The target is an Fe2+/Zn2+ uptake regulation protein from Planctomycetia. Its site consists of the open edge of a β-sheet and a hydrophobic surface running from the face of that sheet onto the neighbouring helices.

Target sequence: MTSNRLDHDALSDALGAAGLRSTPQRLAVYDQLAAMDGHPTAEQVFRAVRPRLPRISLATVYKALEALTAVGAVDRLNPEAAGGPTRYDARGDRHYHFRCLRTGAIHDLPTQYDPALIERLDPALADDLRSRGFQVTGYRLELLGYRLPGREGGREA

Starting design, a 66-residue minibinder: MSRIRLELLEPDPDDPRFGRLRITIESDEDDDPYAILEEVIRDADRELGVEVGDTFIIELELRRIN

In silico complex, binder last:
Amino acid sequence: MTSNRLDHDALSDALGAAGLRSTPQRLAVYDQLAAMDGHPTAEQVFRAVRPRLPRISLATVYKALEALTAVGAVDRLNPEAAGGPTRYDARGDRHYHFRCLRTGAIHDLPTQYDPALIERLDPALADDLRSRGFQVTGYRLELLGYRLPGREGGREA
Amino acid sequence: MSRIRLELLEPDPDDPRFGRLRITIESDEDDDPYAILEEVIRDADRELGVEVGDTFIIELELRRIN
């Protein structure tokens, strides 16, 4: 069962609740992104969706990804310190990432997501944020670092 | 003692559902929540063959109350 993906009715409802149109292009971009492995860039999504929507422009793909991000259907993974293009993730379950500082590539980590991690790190943080007018609804964790050259090809013995 | 420093950042103007909080952990640490992060670091080394730095990013999802 692929229950982690939003169906088109749920996605259309989310877009409509945010005052955004549910266009066929936006639904197709979501479907394409959700079916891709890895964390593609907008250009990679554009190239992958073109067989199904030959007239779609790259600008329309960017607008679709922006709308999908605004309603929470897609996560935008900003390049931060690593540089490079923005990447996107339509995976429905929460999980952790490693970001390579040299290439900007993002990898999923197998560690089980811990909804209580922030509470263990700083038990008063949620109350502090609430007193400032914010509610914590979740989090993302990214480790930063480098892939070691010898490990990709093994060590020379 | 772990030292945890928090820095609340402005929400992302392109996605107001996201606020960002940078957490820096400097460890001499003894007990505690850092052990959870060690599991993530160990998994990253085992699965990807990586060298993880001593600073990591947690971005909290924040929504305004009102």
């Amino acid at each position: 069962m692929t229950s982690n993906r939003l169906d088109h009715d749920a996605l259309s409802d989310a877009l409509g609740a945010a005052g955004l149109r549910s266009t066929p292009q936006r639904l197709a971009v979501y479907d394409q992104l959700a079916a891709m492995d890895g964390h593609p860039t907008a250009e990679q999504v554009f190239r992958a969706v073109r067989p199904r929507l030959p007239r779609i422009s790259l600008a329309t793909v960017y607008k679709a990804l922006e709308a999908l991000t605004a309603v929470g259907a897609v996560d935008r993974l900003n390049p931060e310190a690593a540089g490079g293009p923005t990447r996107y993730d339509a995976r429905g379950d929460r999980h952790y990432h490693f970001r390579c500082l040299r290439t900007g590539a993002i990898h999923d980590l197998p560690t089980q997501y811990d909804p209580a991690l922030i509470e263990r790190l700083d038990p008063a943080l949620a109350d502090d944020l609430r007193s400032r007018g914010f509610q914590v609804t979740g989090y993302r964790l990214e480790l930063l670092g480098y892939r070691l050259p010898g490990r990709e090809g093994g060590r020379e013995a | 003692m772990s030292r945890i420093r928090l820095e609340l950042l402005e929400p992302d103007p392109d996605d107001p559902r996201f606020g960002r909080l940078r957490i820096t952990i400097e460890s001499d640490e003894d007990d505690d929540p850092y052990a959870i992060l060690e599991e993530v670091i160990r998994d990253a080394d085992r699965e990807l063959g990586v060298e993880v730095g001593d600073t990591f990013i947690i971005e909290l999802e924040l929504r305004r109350i009102n």

The binder pairs its third and fourth strands and their adjoining loops with the target backbone between Gly133 and Leu148, and lays its helix across target Tyr96, Leu109, Thr111 and Leu141. Throughout, residues numbered up to 66 are the binder's, and higher numbers are the target's. All structures and effects described here come from computation, and none is measured experimentally.

## Design 1: D43T and I65H

Asp43, on the binder helix, rests against target Pro110 and hydrogen-bonds to Thr111. Ile65 contacts target Arg130 and Gly133 through Gln135, with a backbone hydrogen bond to Gly133. Replacing both brings a large predicted loss against the starting design, and the binder can no longer be placed reliably. Threonine may miss the hydrogen bond, or polar histidine may pack less well, but the effects cannot be separated.

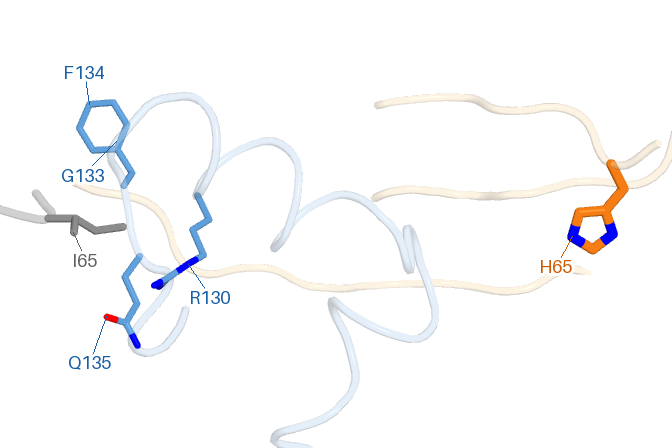
I65H is overlaid on the earlier pose, with the old side chain gray, the new one orange, and target Arg130, Gly133, Phe134 and Gln135 blue. Dashes in these pictures mark polar contacts in a single prediction; only those that persist from model to model count as bonds in the text.

## Design 2: E47D and E61D

Binder Glu47 lies against target Pro110, while Glu61 forms a salt bridge with Arg94 and backbone hydrogen bonds with Thr137 and Gly138. The design comes out far behind in the prediction, without a dependable binding mode. Both substitutions keep the charge and remove one methylene, so reach may matter. Aspartate is also generally less suited to helices and strands.

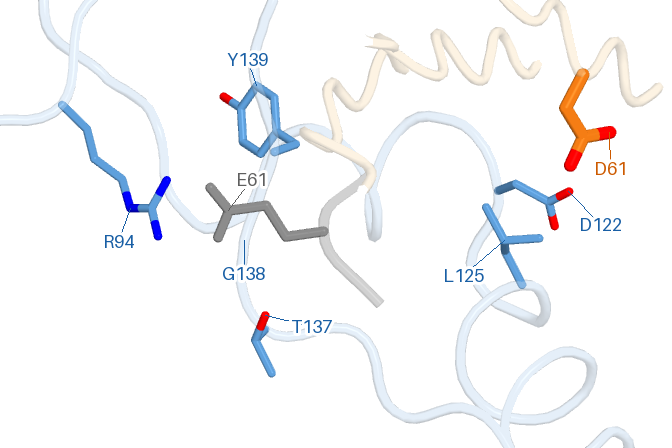
E61D is overlaid on the earlier pose near target Arg94, Thr137, Gly138 and Tyr139.

## Design 3: L6I

Leu6, on the binder's first strand, only grazes target Asp122 and Leu125. With isoleucine the modelled interaction gets much stronger, and this design becomes the incumbent, the one on which further substitutions are made. Ile6 has no persistent target contact, while binder Leu37 takes over from Phe56 against target Leu141. Direct contacts do not explain the gain; a residue with a greater preference for strands may settle the binder's fold.

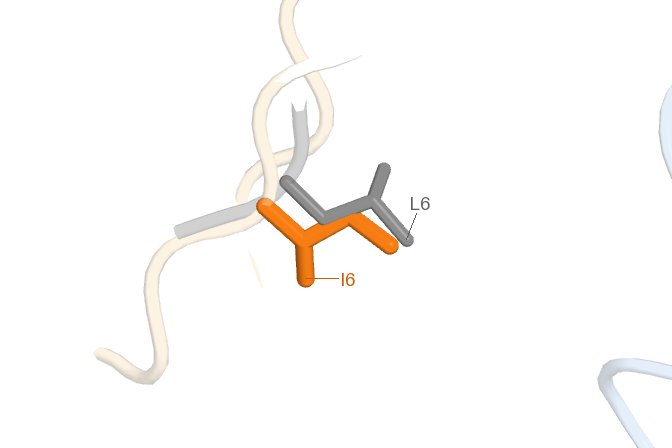
L6I is shown with the old binder superimposed on the new pose.

## Design 4: R22I and D45E

Both original residues form salt bridges, Arg22 with target Glu80 and Asp45 with target Arg151. The pair is predicted to bind worse than the incumbent. Ile22 only brushes Glu80, and Glu45 holds no lasting contact despite keeping its charge. Losing either bridge could account for the result, which comes despite new packing between binder Leu48 and target Leu109.

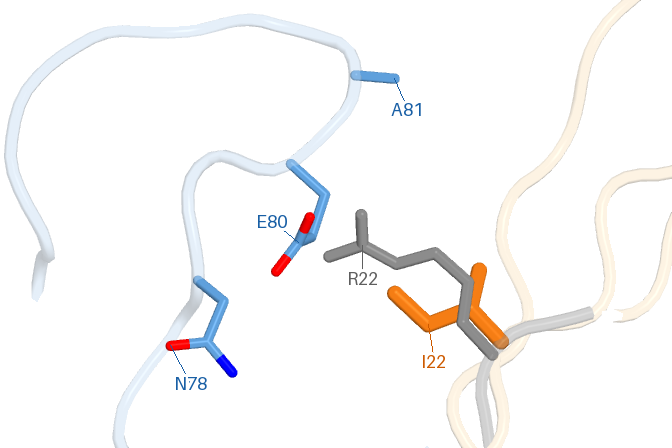
R22I appears beside target Asn78, Glu80 and Ala81.

## Design 5: R22A

Here Arg22, the partner of target Glu80, is changed alone. The predicted loss is large. Alanine is out of steady contact with the target, and the helix contacts shift: Leu37 leaves target Leu141 and Ile36 meets Leu117. The salt bridge probably contributes. Since the design with isoleucine loses less, side-chain bulk or strand preference may count too.

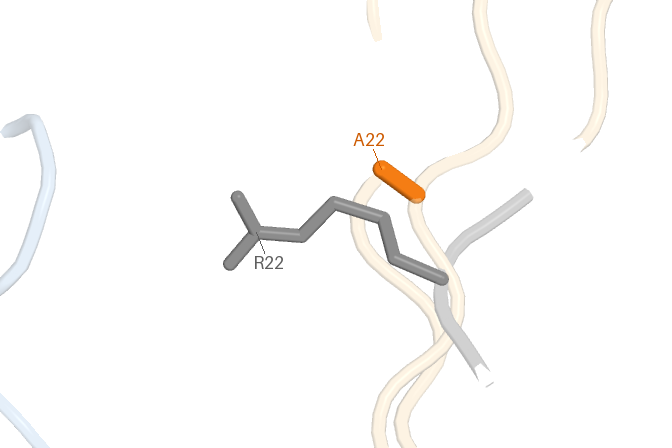
R22A is shown with the old binder superimposed on the new pose.

## Design 6: E47L

Glu47 sits late in the binder helix, against target Pro110. Leucine weakens the modelled interaction and makes only glancing contact with target Asp108 and Pro110. This position seems to suit a long, polar side chain, a reading also consistent with the design containing E47D.

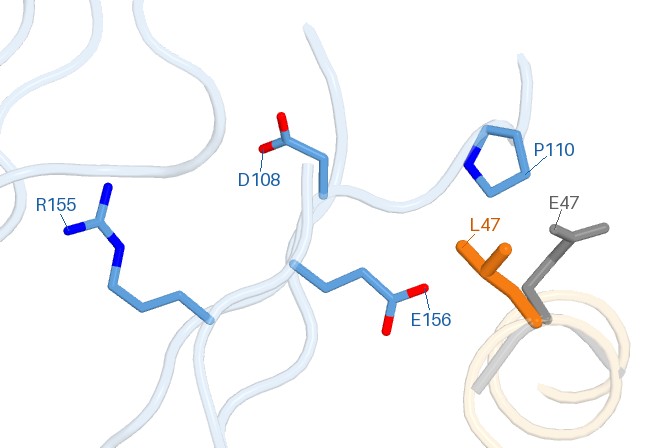
E47L is drawn with target Asp108, Pro110, Arg155 and Glu156.

## Design 7: D43E and L48F

Asp43 touches target Pro110 and hydrogen-bonds to Thr111, and Leu48 nestles against target Phe98 and His107. Together the substitutions fall far behind in the prediction. Glu43 touches Thr111 without the hydrogen bond, and binder Glu39 loses its own contact there. Phe48 keeps His107 but exchanges Phe98 for Asp108 and Leu109. Either larger side chain may disturb how the helix is seated.

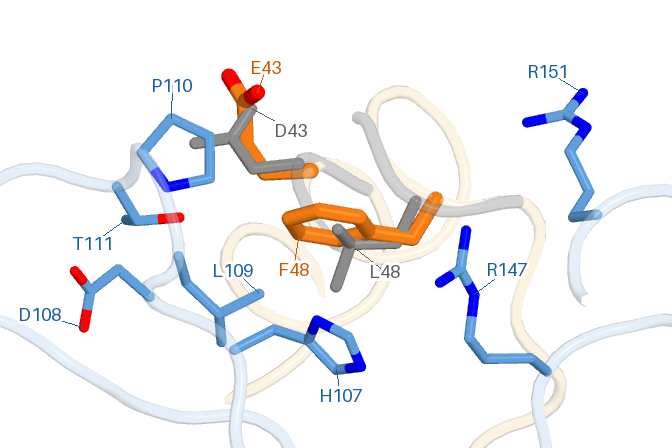
L48F and D43E are shown along target His107 to Thr111, with Arg147 and Arg151.

## Design 8: R63E and R64P

At the end of the binder's fourth strand, Arg63 pairs with the backbone of target Gln135 and Arg64 leans on Phe134. The result is a predicted loss. Glu63 preserves the pairing and touches target Thr137, but Pro64 scarcely reaches Gly133 and Phe134, and binder Leu37 loses Leu141. Proline's poor fit in strands is a plausible cause, though the charge reversal could also contribute.

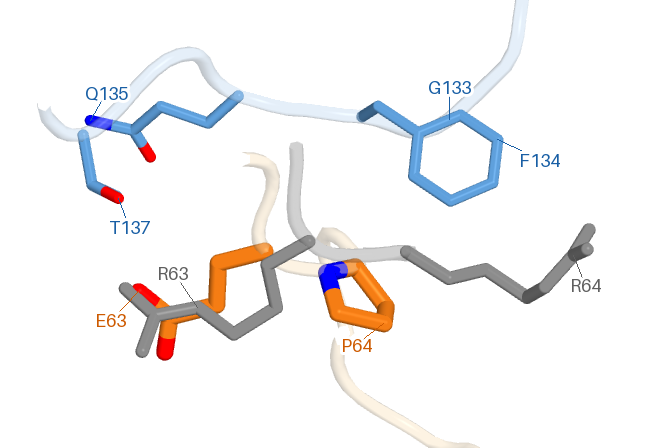
R63E and R64P face target Gly133, Phe134, Gln135 and Thr137.

## Design 9: V40I and D45V

Val40 sits among target Tyr96, Thr111, Leu141 and Leu143, and Asp45 bridges to Arg151. This design is predicted to bind much worse. Ile40 keeps the same neighbours, whereas Val45 cannot form the salt bridge. Binder Leu37 and Ile65 also part from target Leu141 and Arg130, respectively. The cause could be crowding at position 40, the missing charge, or valine's low helix preference.

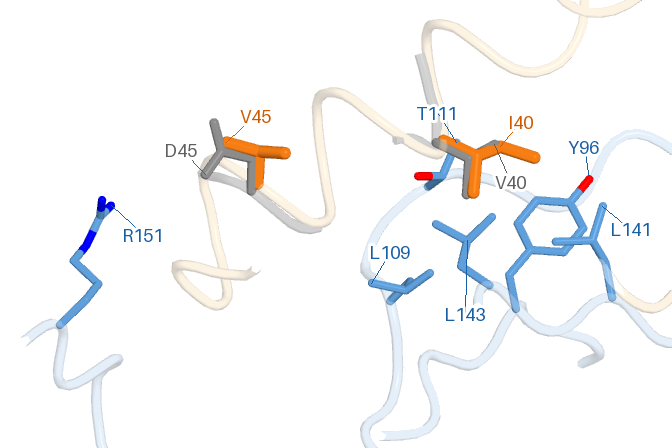
V40I and D45V appear with target Tyr96, Thr111, Leu141, Leu143 and Arg151.

## Design 10: E39R

Glu39 lies against target Thr111. When its charge is reversed, the modelled interaction gets weaker. Arg39 still touches Thr111, but binder Ile36 trades target Arg120 and Leu121 for Tyr96, and Leu37 loses Leu117. New contacts elsewhere, including a salt bridge from binder Asp12 to target Arg76, do not make up the difference. A shift in helix packing seems the likeliest cost.

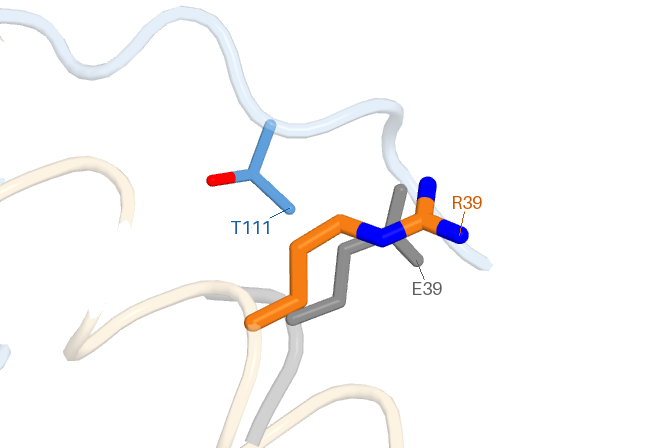
E39R is shown next to target Thr111.

## Design 11: L37F

Binder Leu37 fits against target Leu117 and Leu141. Phenylalanine comes out behind in the prediction. The ring retains Leu141 but meets Leu121 in place of Leu117, and neighbouring Ile36 loses target Arg120. The patch appears to select for shape as well as hydrophobicity.

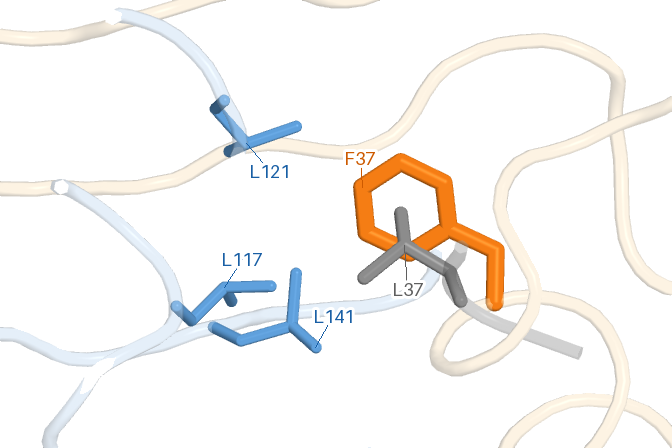
L37F sits among target Leu117, Leu121 and Leu141.

## Design 12: I6Y and I23L

Ile6 has no stable contact with the target, and Ile23, on the second strand, only skims target Leu125. The pair gives a predicted gain and becomes the incumbent. Tyr6 hydrogen-bonds to target Asp122, and both new residues pack against Leu125. Tyrosine plausibly suits this spot by offering a ring to the leucine and a hydroxyl to the carboxylate, while Leu23 may extend the hydrophobic contact. Neither substitution can be credited alone.

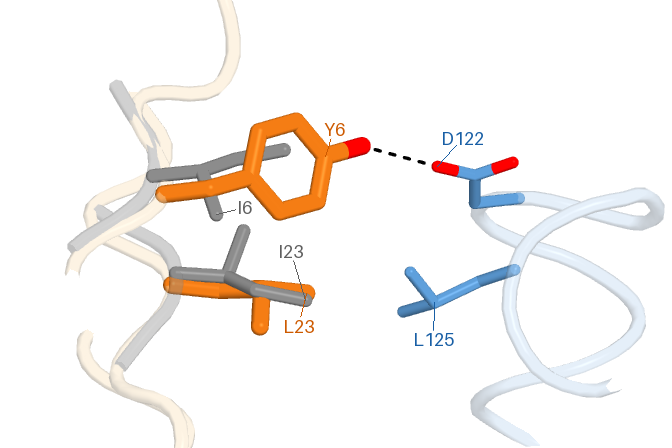
I6Y and I23L are drawn with target Asp122 and Leu125.

## Design 13: G53T and I65L

Gly53, in a binder loop, hydrogen-bonds to the backbone of target Leu144, and Ile65 covers the patch around Arg130 and Phe134. The modelled interaction becomes far weaker than the new incumbent's, and no trustworthy pose emerges. The loop may need backbone angles that favor glycine, or position 65 may need isoleucine's shape. Both designs that change Ile65 lose their pose, but each carries a second substitution.

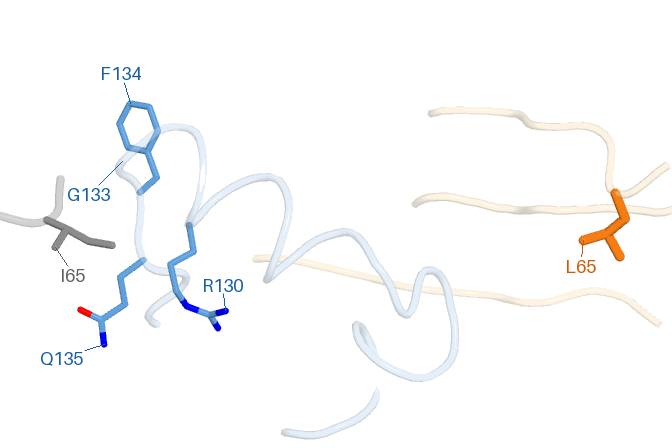
I65L is overlaid on the earlier pose beside target Arg130, Gly133, Phe134 and Gln135.

## Design 14: A44I and E61Q

Ala44 touches target Leu109, and Glu61 combines strand pairing with its salt bridge to Arg94. A large predicted loss follows. Gln61 keeps the backbone bonds but offers Arg94 only a neutral hydrogen bond. Ile44 adds contact with target Leu143, while binder Val52 loses that residue and both Leu37 and Val40 lose Leu141. Extra bulk may wedge the helix away from the sheet, and the missing charge may also matter.

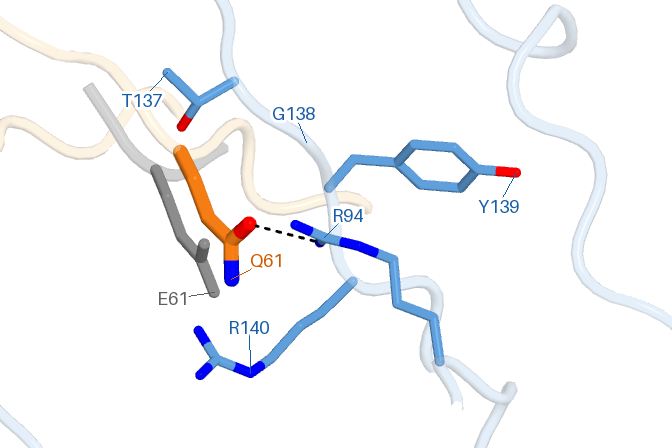
E61Q is shown with target Arg94 and Thr137 through Arg140.

## Design 15: L37M and F56M

Leu37 contacts target Leu117 and Leu141, and Phe56 rests on Leu143. With two methionines, the design is predicted to bind worse. Met37 has no consistent target contact, Met56 moves to Leu141, and several surrounding contacts rearrange. Flexible side chains may define this hydrophobic core less well than the originals.

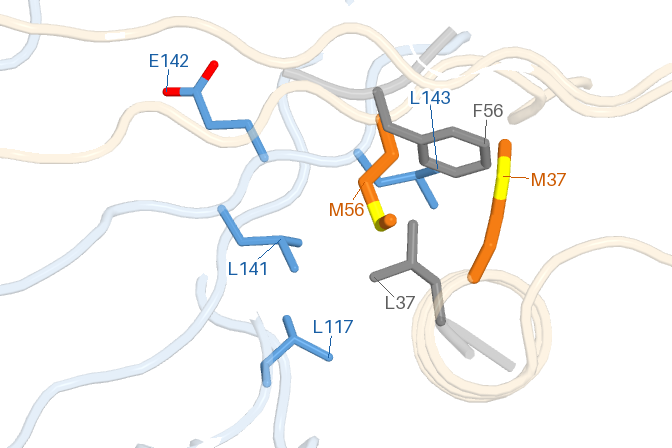
F56M and L37M appear near target Leu117, Leu141, Glu142 and Leu143.

## Design 16: E39Y and I57Y

Glu39 touches target Thr111, while Ile57 pairs with the backbone of Glu142 and lies against Leu144. The prediction is essentially unchanged, so the incumbent stays. Both tyrosines reproduce the old contacts, although binder Val50 loses target Tyr146. The two positions seem to tolerate a ring, unless opposing effects cancel. This also suggests that the loss with E39R owes more to adding arginine than to removing glutamate.

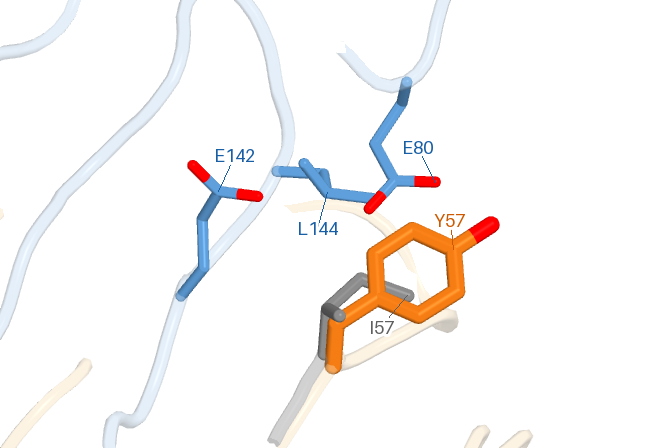
I57Y is drawn with target Glu80, Glu142 and Leu144.

## The best design and what the target wants

Design 12 is the best overall. It differs from the start by L6Y and I23L, has a confidently modelled interface, and is predicted to bind far better.

Final sequence: MSRIRYELLEPDPDDPRFGRLRLTIESDEDDDPYAILEEVIRDADRELGVEVGDTFIIELELRRIN

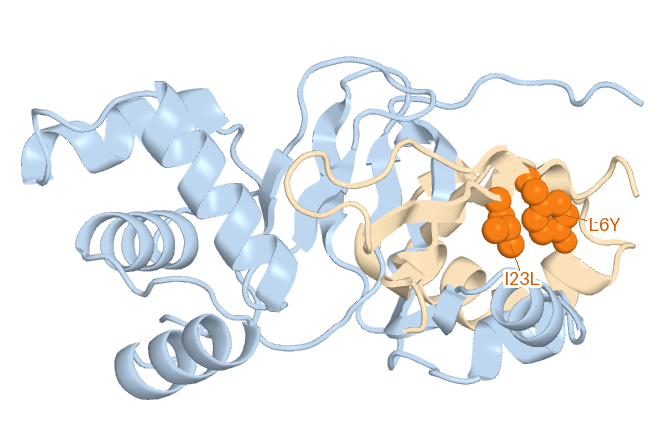
The final complex shows the target in pale blue and the binder in pale orange, with the L6Y and I23L side chains as orange spheres.

The predictions favor a binder that extends the target's sheet, with backbone hydrogen bonds from positions 49 to 65 and hydrophobic support from Val50, Val52, Phe56, Ile58, Leu60, Leu62 and Ile65. On the helix, they favor closely fitted aliphatic residues: Leu37, Val40, a small Ala44 and Leu48. Facing target Asp122 and Leu125, the preferred combination is Tyr6 with Leu23.

Around this core, the favored polar contacts join binder Asp43 to target Thr111 and binder Glu61 to target Arg94, with Glu47 lying against Pro110. Arg22 and Asp45 also look worth keeping, although their salt bridges are not among the final model's steady contacts. Positions 39 and 57 appear to have room for tyrosine.

Single substitutions argue against alanine at 22, phenylalanine at 37, arginine at 39 and leucine at 47. With less certainty, because the evidence comes from pairs, the predictions also disfavor enlarging the helix's buried residues, changing the length of its acids or of Glu61, introducing methionines at 37 and 56 or proline at 64, and replacing Gly53 or Ile65.